Scientist: The target is a bacterial MaoC-like domain-containing protein, and the starting design is a 63-residue minibinder.

Target: MSALPDWNVGDELEERTPPPVDRDQLRLYAEASGDPNPIHLSDESAAAAGLPGVIAHGMLTVATMGLLFSPYLEHGHVKTFRSRFSGMVFLGDRLRVGGRVTGVERIIEGRLRTFEVYARRDGDTVASGEVEFLVPEGPAGTPP

Starting design: MNFFAVARLVLLLAAQIAANGTDEAEREQRVEDRNGEPVWIRVRVEVDPEKGEVEVEIREYRR

Predicted structure:
């Protein structure tokens, strides 16, 4: 169980390095997400589509960046997740996901913490985003 | 956030964008949160026609 950090603007989240994308992960994700597109599963289908290899689902990459917030879910929840996909993620790629606090404020619903987040392959950004994490308000007067 | 439900909506919205020849689509859906409680999500997908980059925006809220 992780305590809620005292986040300040500029603070960095601990970078996470999940295992490389593999076929079992992609097969399970295709089933769970309902996206059976063979470019995520079959070397032959990826090649037929003109791709250099099997690619991961874009939303798998978003979910991977979401791992940054899993330790804190007993304290709050992701209110908004915006993501831009700027590169493909290939079978065998190992992603590095991280983030930085860009906003600390109190809103009517509670304490809002804003982050920029990224997913990178070998230093190249393949996805980036902005996350708002809401810690619901406790007793009145709780500081930001 | 129910990322599997989000992923299914993104797939639907991307298909809608392709079929309609538009740059964006958006939909709300009631889903279950990590504790099994009902919440609403709003998912918006947007495609930048010049760069071909896809943007996804997910908001979670209660009614």
């Amino acid at each position: 169980m992780s305590a809620l950090p005292d986040w300040n603007v500029g603070d960095e989240l601990e970078e996470r390095t999940p295992p490389p994308v593999d076929r079992d992960q992609l097969r399970l994700y295709a089933e769970a997400s309902g996206d059976p597109n063979p470019i995520h599963l079959s070397d032959e289908s990826a090649a037929a589509a003109g791709l250099p290899g099997v690619i991961a689902h874009g939303m798998l990459t978003v979910a991977t960046m979401g791992l940054l917030f899993s330790p804190y879910l007993e304290h709050g929840h992701v209110k908004t997740f915006r993501s831009r996909f700027s590169g493909m993620v290939f079978l065998g790629d190992r992603l590095r996901v991280g983030g930085r606090v860009t906003g600390v404020e109190r809103i009517i619903e509670g304490r809002l913490r804003t982050f920029e987040v990224y997913a990178r392959r070998d230093g190249d950004t393949v996805a980036s985003g902005e996350v708002e994490f809401l810690v619901p308000e406790g007793p009145a007067g709780t500081p930001p | 956030m129910n990322f599997f439900a989000v992923a299914r909506l993104v797939l639907l919205l991307a298909a809608q964008i392709a079929a309609n020849g538009t740059d964006e689509a958006e939909r709300e859906q009631r889903v279950e949160d990590r504790n099994g409680e009902p919440v609403w999500i709003r998912v918006r997908v947007e495609v930048d026609p010049e760069k071909g980059e896809v943007e996804v925006e997910i908001r979670e809220y209660r009614r």

How does the binder sit?

Colleague: The structures and the effects on binding are all computed predictions, with nothing measured. The binder's third strand pairs with a target strand, making backbone hydrogen bonds from Val54, Val56, Ile58 and Glu60 to the target's Phe85, Ser83, Phe81 and Lys79. Its Glu53 and Glu55 form salt bridges with the target's Arg84, and its Glu57 with Arg82. Alongside, the binder's first helix lies against the target's helices, with Val6, Ala7 and Val10 gathered around the target's Met59.

Scientist: Taking that as the baseline, is the interaction likely to be reinforced by Glu60Gln? The glutamate bonds to the target's Lys79 through its backbone.

Colleague: No, it is likely left as is. Gln60 keeps that bond and adds one to the backbone of the target's Val78. Strand pairing uses main-chain atoms, which may be why the charge matters little. The baseline stays.

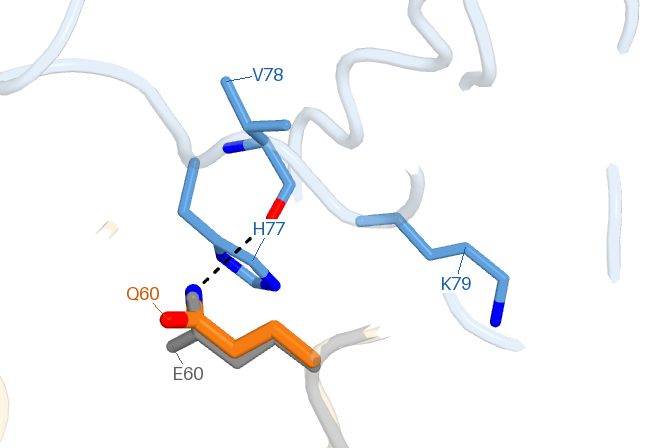
Glu60Gln near the target's His77, Val78 and Lys79, with the old side chain gray, the new one orange and target residues blue. Here and below, any dashes link polar atoms that lie close in one sampled model; some don't hold up in repeat predictions, and the text doesn't count them.

Scientist: In the helix, Phe3 rests against the target's Val62, Ala63 and Phe81, and Phe4 against its Tyr29 and Ala32. If I drop Phe3Met + Phe4Pro from the panel, do I miss a better binder?

Colleague: No, drop it; predicted binding declines. Met3 reaches only Ala63, and Pro4 has no stable partner. The binder's Val6 and Leu11 lose their contacts, while new ones form with the target's Leu51 and Ile55. Removing both rings probably loosens this end of the helix, though the mutations can't be judged separately.

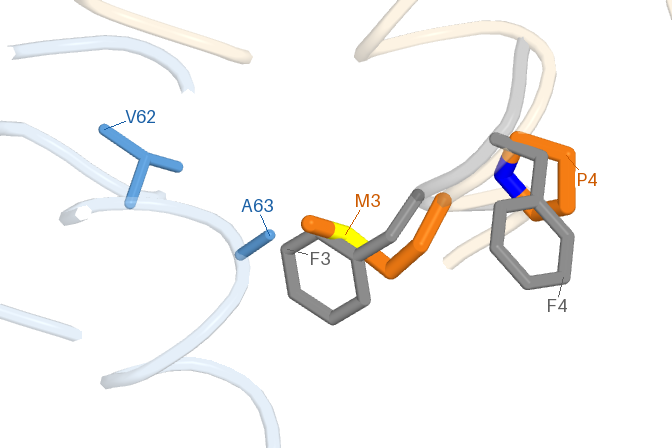
Phe3Met + Phe4Pro with the target's Val62 and Ala63, the old binder overlaid on the new pose.

Scientist: The binder's Arg8 hydrogen-bonds to the backbone of the target's Ala32. Would you expect Arg8Leu to help engagement?

Colleague: No, it should hinder it. Leucine touches Ala32, but its side chain cannot hydrogen-bond. The pose shifts, taking Val6 and Ala7 off the target's Met59 and Leu11 off its Asp35. I infer that the arginine helps hold the helix in position, so it stays.

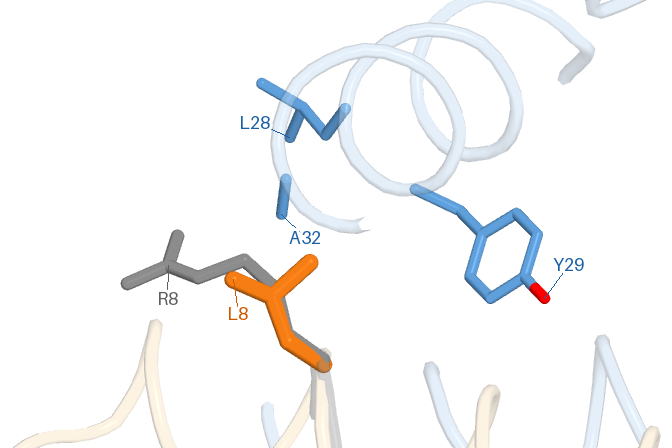
Arg8Leu beside the target's Leu28, Tyr29 and Ala32, with the old binder superimposed on the new pose.

Scientist: On the strand, Val56 pairs with the target's Ser83 and nestles against its Met59 and Phe85. Is Val56Thr likely to strengthen the interaction?

Colleague: No, it is predicted to undermine it badly. Thr56 keeps the pairing and the Phe85 contact, and even adds a hydrogen bond to Ser83, but it loses Met59. The binder shifts, and its Phe4 and Val6 lose their contacts as others form farther along the helix. Threonine has nearly valine's shape, so the likely trouble is a hydroxyl close to the backbone in greasy surroundings.

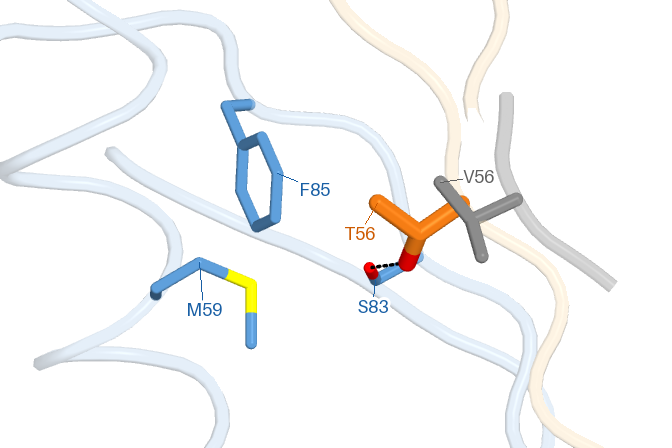
Val56Thr with the target's Met59, Ser83 and Phe85.

Scientist: The binder's Leu11 lies against the target's Asp35. Would skipping Leu11Lys mean missing a better binder?

Colleague: Yes, keep it; it is predicted to bind better. Lys11 still lies against Asp35, but now forms a salt bridge with it and a hydrogen bond to the backbone of the target's Gly34. An amine on a long arm plausibly suits this acidic loop better than a hydrocarbon does. This mutant becomes the baseline.

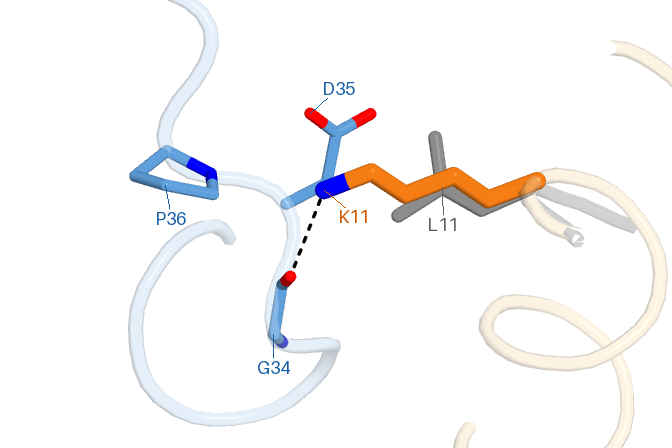
Leu11Lys at the target's Gly34, Asp35 and Pro36.

Scientist: Here the binder's Met1 touches the target's Val78 and Phe81, while Gly52, on the third strand, has no lasting contact. Would you expect Met1Lys + Gly52Ala to help?

Colleague: No, it should hinder engagement severely. Lys1 finds no consistent partner, and Ala52 only grazes the target's Phe85. The binder's Phe3 trades Val62 and Phe81 for the target's Tyr29 and Met59, and Val6 loses Met59. The cause could be the lost hydrophobic contact, or a backbone shape that needs glycine; this pair can't tell us which.

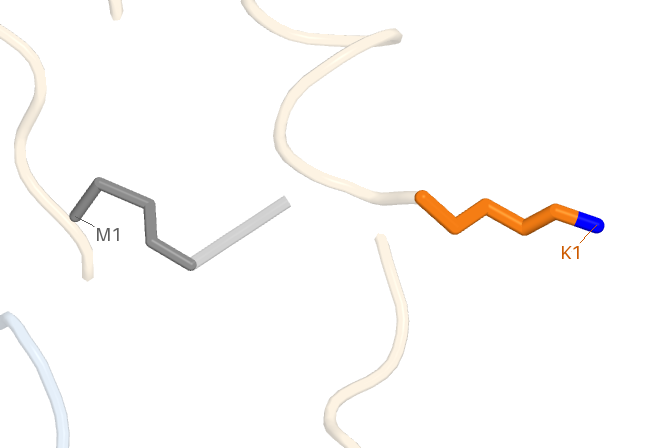
Met1Lys, with the old binder overlaid on the new pose and no target residue near enough to draw.

Scientist: Arg34, in a binder loop, leans on the target's Leu73. Is Arg34His likely to reinforce the interaction?

Colleague: No, it is likely unchanged. His34 keeps that contact and adds a hydrogen bond to Leu73's backbone. Either side chain seems to serve here, and the baseline keeps arginine.

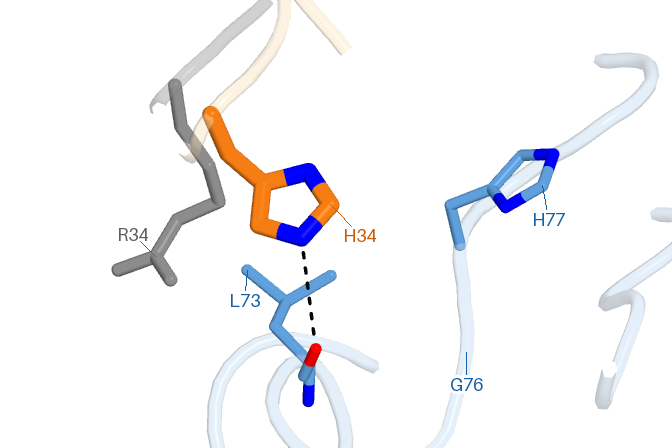
Arg34His near the target's Leu73, Gly76 and His77.

Scientist: In this baseline, Val56 pairs with the target's Ser83 and touches its Phe85. Would I lose a better binder by leaving out Val56Asp?

Colleague: No, leave it out; predicted binding falls sharply. Asp56 keeps the pairing and gains a hydrogen bond to Ser83, but gives up Phe85. The binder's Lys11 also loses its bond to Gly34, and Glu53 its contact with the target's Ser86. Shielding a short, charged side chain from water probably costs more than the new bond repays.

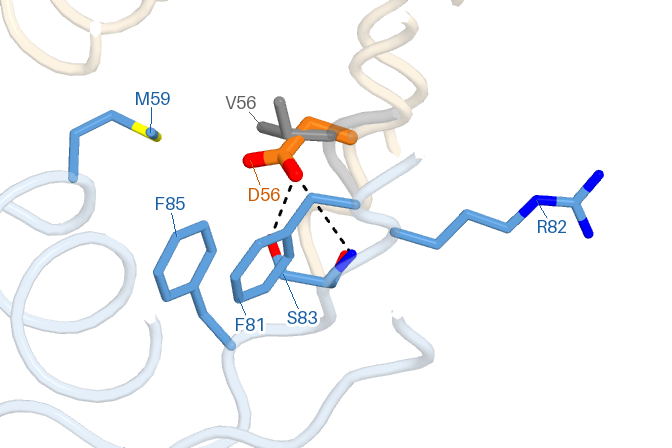
Val56Asp among the target's Met59, Phe81, Arg82, Ser83 and Phe85.

Scientist: Would you expect Arg8Thr + Arg59Lys to improve engagement? Arg8 bonds to the backbone of the target's Ala32, and the binder's Arg59 sits close to a like charge, the target's Arg82.

Colleague: No, it should hinder it. Thr8 bonds to the backbone of the target's Ser33 instead, and Lys59 settles against its Thr80. As with leucine at position 8, the Ala32 bond is gone. That makes it my suspect, but I can't rule out the lysine.

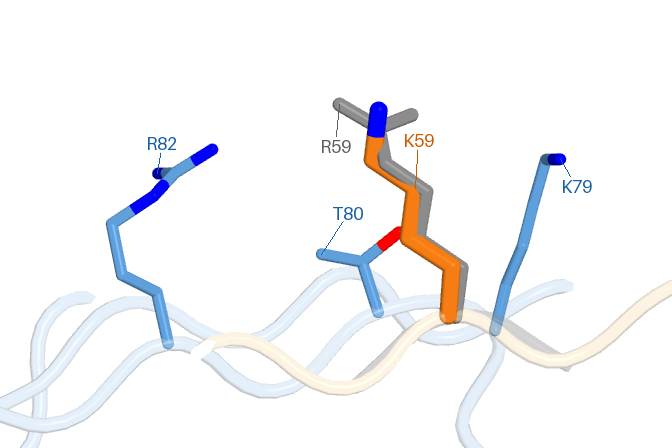
Arg59Lys beside the target's Lys79, Thr80 and Arg82.

Scientist: The binder's Phe3 now contacts the target's Val62, Ala63, Gly66 and Phe81. Is the interaction likely to be reinforced by Phe3Tyr?

Colleague: Yes, likely reinforced. Tyr3 keeps Val62, Ala63 and Phe81, so an aromatic ring still covers that hydrophobic patch. It loses Gly66 and shows no new hydrogen bond, so the contacts don't explain the gain. Tyr3 joins Lys11 in the baseline.

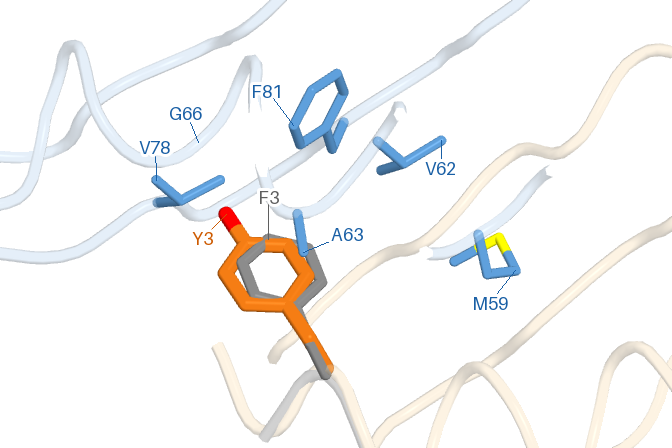
Phe3Tyr with the target's Met59, Val62, Ala63, Gly66, Val78 and Phe81.

Scientist: With Tyr3 in place, Arg34 still rests on the target's Leu73. I'm tempted to drop Arg34His on this background. Would I miss a better binder?

Colleague: No, it is predicted to bind about the same. The histidine again touches Leu73 and bonds to its backbone, apparently a fair exchange for what arginine offers. Arg34 remains.

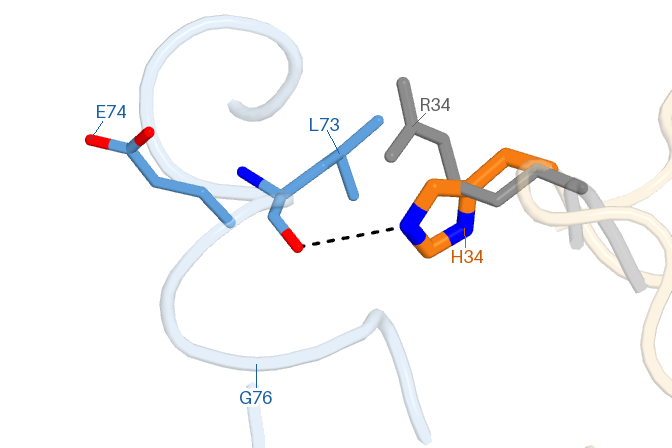
Arg34His by the target's Leu73, Glu74 and Gly76.

Scientist: Would you expect Val56Gln to help engagement? The valine still pairs with the target's Ser83 and lies against its Phe85.

Colleague: No, predicted engagement seems unaffected. Gln56 preserves both contacts, and the binder's Tyr3 and Ile58 now reach the target's Met59. So this position can take some polar residues. Glutamine's longer hydrocarbon stem may supply the packing while holding its polar end farther out than threonine or aspartate can, though the backgrounds differ too. Valine stays.

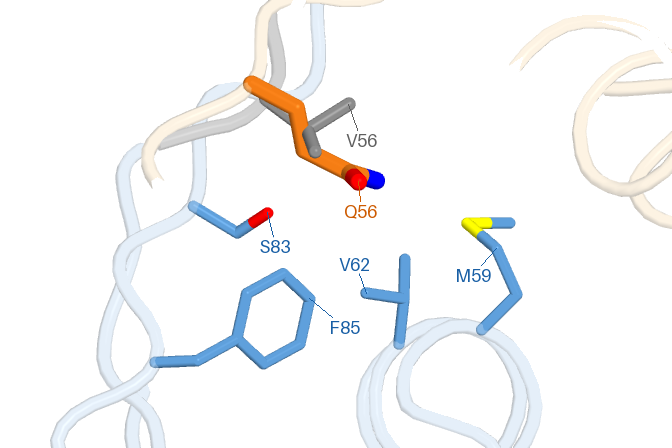
Val56Gln with the target's Met59, Val62, Ser83 and Phe85.

Scientist: The binder's Val10 touches the target's Met59. Is Val10Ala likely to strengthen the interaction?

Colleague: No, it is likely left as is. Ala10 still reaches Met59, although the binder's Val6 no longer does. A methyl group appears to be enough here, and the baseline is unchanged.

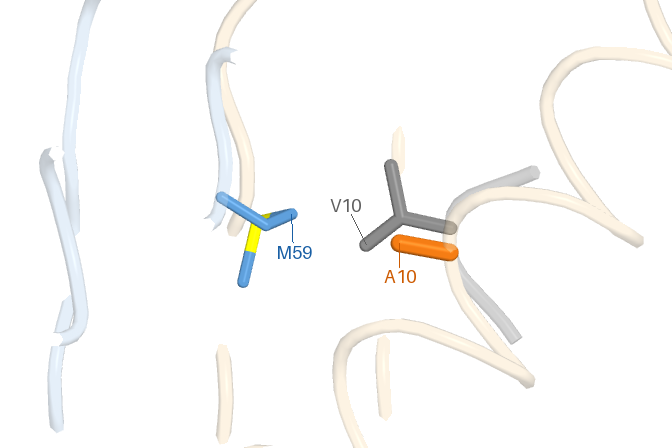
Val10Ala against the target's Met59.

Scientist: Phe4 lies on the target's Tyr29 and Ala32, and the binder's Arg59 now just brushes its Lys79 and Thr80. Would dropping Phe4Leu + Arg59His cost me a better binder?

Colleague: Yes, keep it; predicted binding improves. Leu4 holds both of the ring's partners and adds the target's Ser33, while His59 rests against Thr80. Leucine may fit that helix surface more snugly, and a mostly neutral histidine may suit a strand carrying Lys79 and Arg82. Neither can take the credit alone, and both enter the baseline.

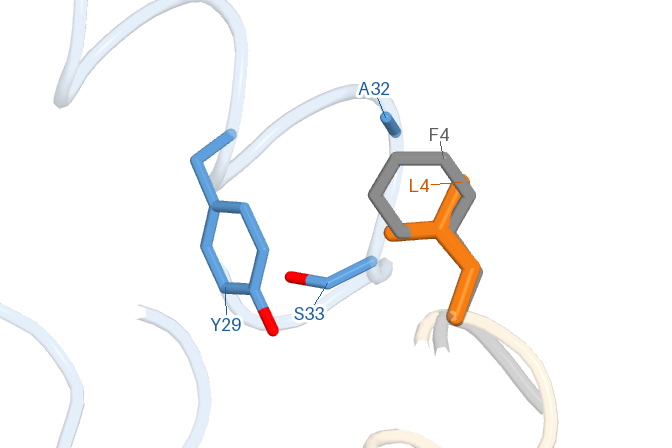
Phe4Leu with the target's Tyr29, Ala32 and Ser33.

Scientist: In that baseline, Arg34 again contacts the target's Leu73. Would you expect Arg34His to help now?

Colleague: No, engagement should be much the same. The Leu73 contact persists and the bond to its backbone reappears, so that bond seems to add little overall. The mutation isn't carried forward.

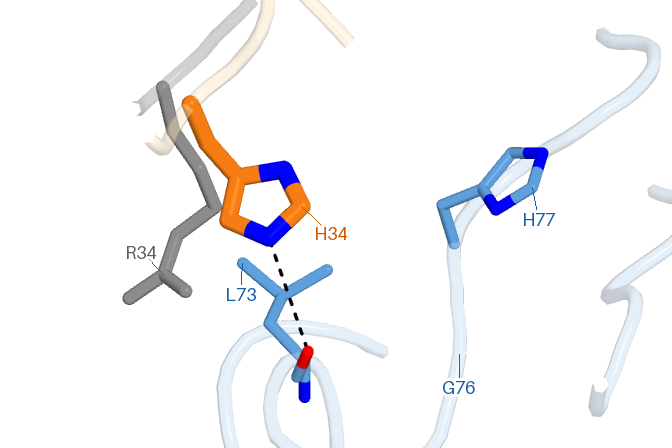
Arg34His alongside the target's Leu73, Gly76 and His77.

Scientist: Is the interaction likely to be reinforced by combining Val10Ala + Arg34His? The valine meets the target's Met59, and the arginine its Leu73.

Colleague: No, it likely stays about level. Each new residue keeps the old partner, though His34 makes no hydrogen bond this time. Both positions seem tolerant together, as they are separately, and the baseline stands.

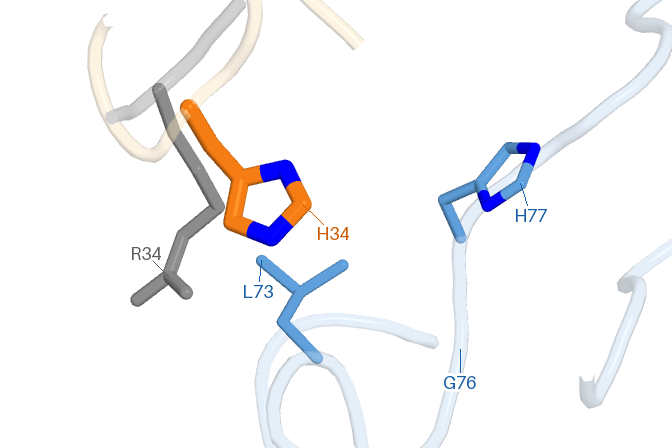
Arg34His in the double mutant, near the target's Leu73, Gly76 and His77.

Scientist: Val56 pairs with the target's Ser83 and touches its Phe85, while Glu60 pairs with its Lys79. If I pass over Val56Asn + Glu60Tyr, do I miss a better binder?

Colleague: No, predicted binding drops steeply. Both backbone pairings survive and Tyr60 picks up the target's Val78, but Asn56 loses Phe85. That fits the pattern of short polar side chains faring poorly at 56, although the tyrosine may contribute.

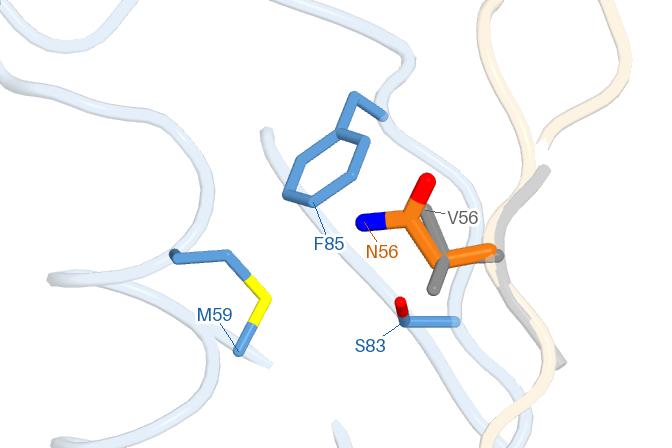
Val56Asn with the target's Met59, Ser83 and Phe85.

Scientist: Which design comes out best overall?

Colleague: The one carrying Phe3Tyr + Phe4Leu + Leu11Lys + Arg59His. It is predicted to bind far better than the start, with a confidently modelled interface.

Final design: MNYLAVARLVKLLAAQIAANGTDEAEREQRVEDRNGEPVWIRVRVEVDPEKGEVEVEIHEYRR

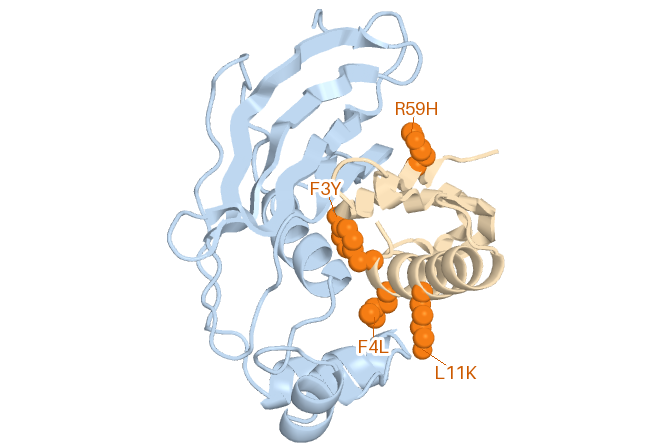
The whole final complex, with the target pale blue, the binder pale orange and the side chains that differ from the start as orange spheres.

Scientist: So what does this target want from a binder?

Colleague: The predictions favor a paired strand with a helix seated beside it. On the strand, binder positions 54, 56, 58 and 60 supply the backbone bonds, with hydrophobic side chains at 54, 56 and 58 meeting the target's Phe85 and Phe81. Acidic residues at 53, 55 and 57, joined by Asp48 in the final model, complement the target's Arg82 and Arg84.

On the helix, they favor tyrosine at 3 over the target's Val62, Ala63 and Phe81, and leucine at 4, judged only together with histidine at 59. Small hydrophobic residues at 6, 7 and 10 surround the target's Met59, while arginine at 8 and lysine at 11 reach its backbone at Ala32 and Gly34, beside the acidic Asp35.

They argue against short polar or charged residues at 56, though glutamine is tolerated, and against replacing Arg8. The pairs Phe3Met + Phe4Pro and Met1Lys + Gly52Ala are also disfavored. Alanine at 10, histidine at 34 and glutamine at 60 look neutral, and an extra hydrogen bond is not in itself a sign of better predicted binding.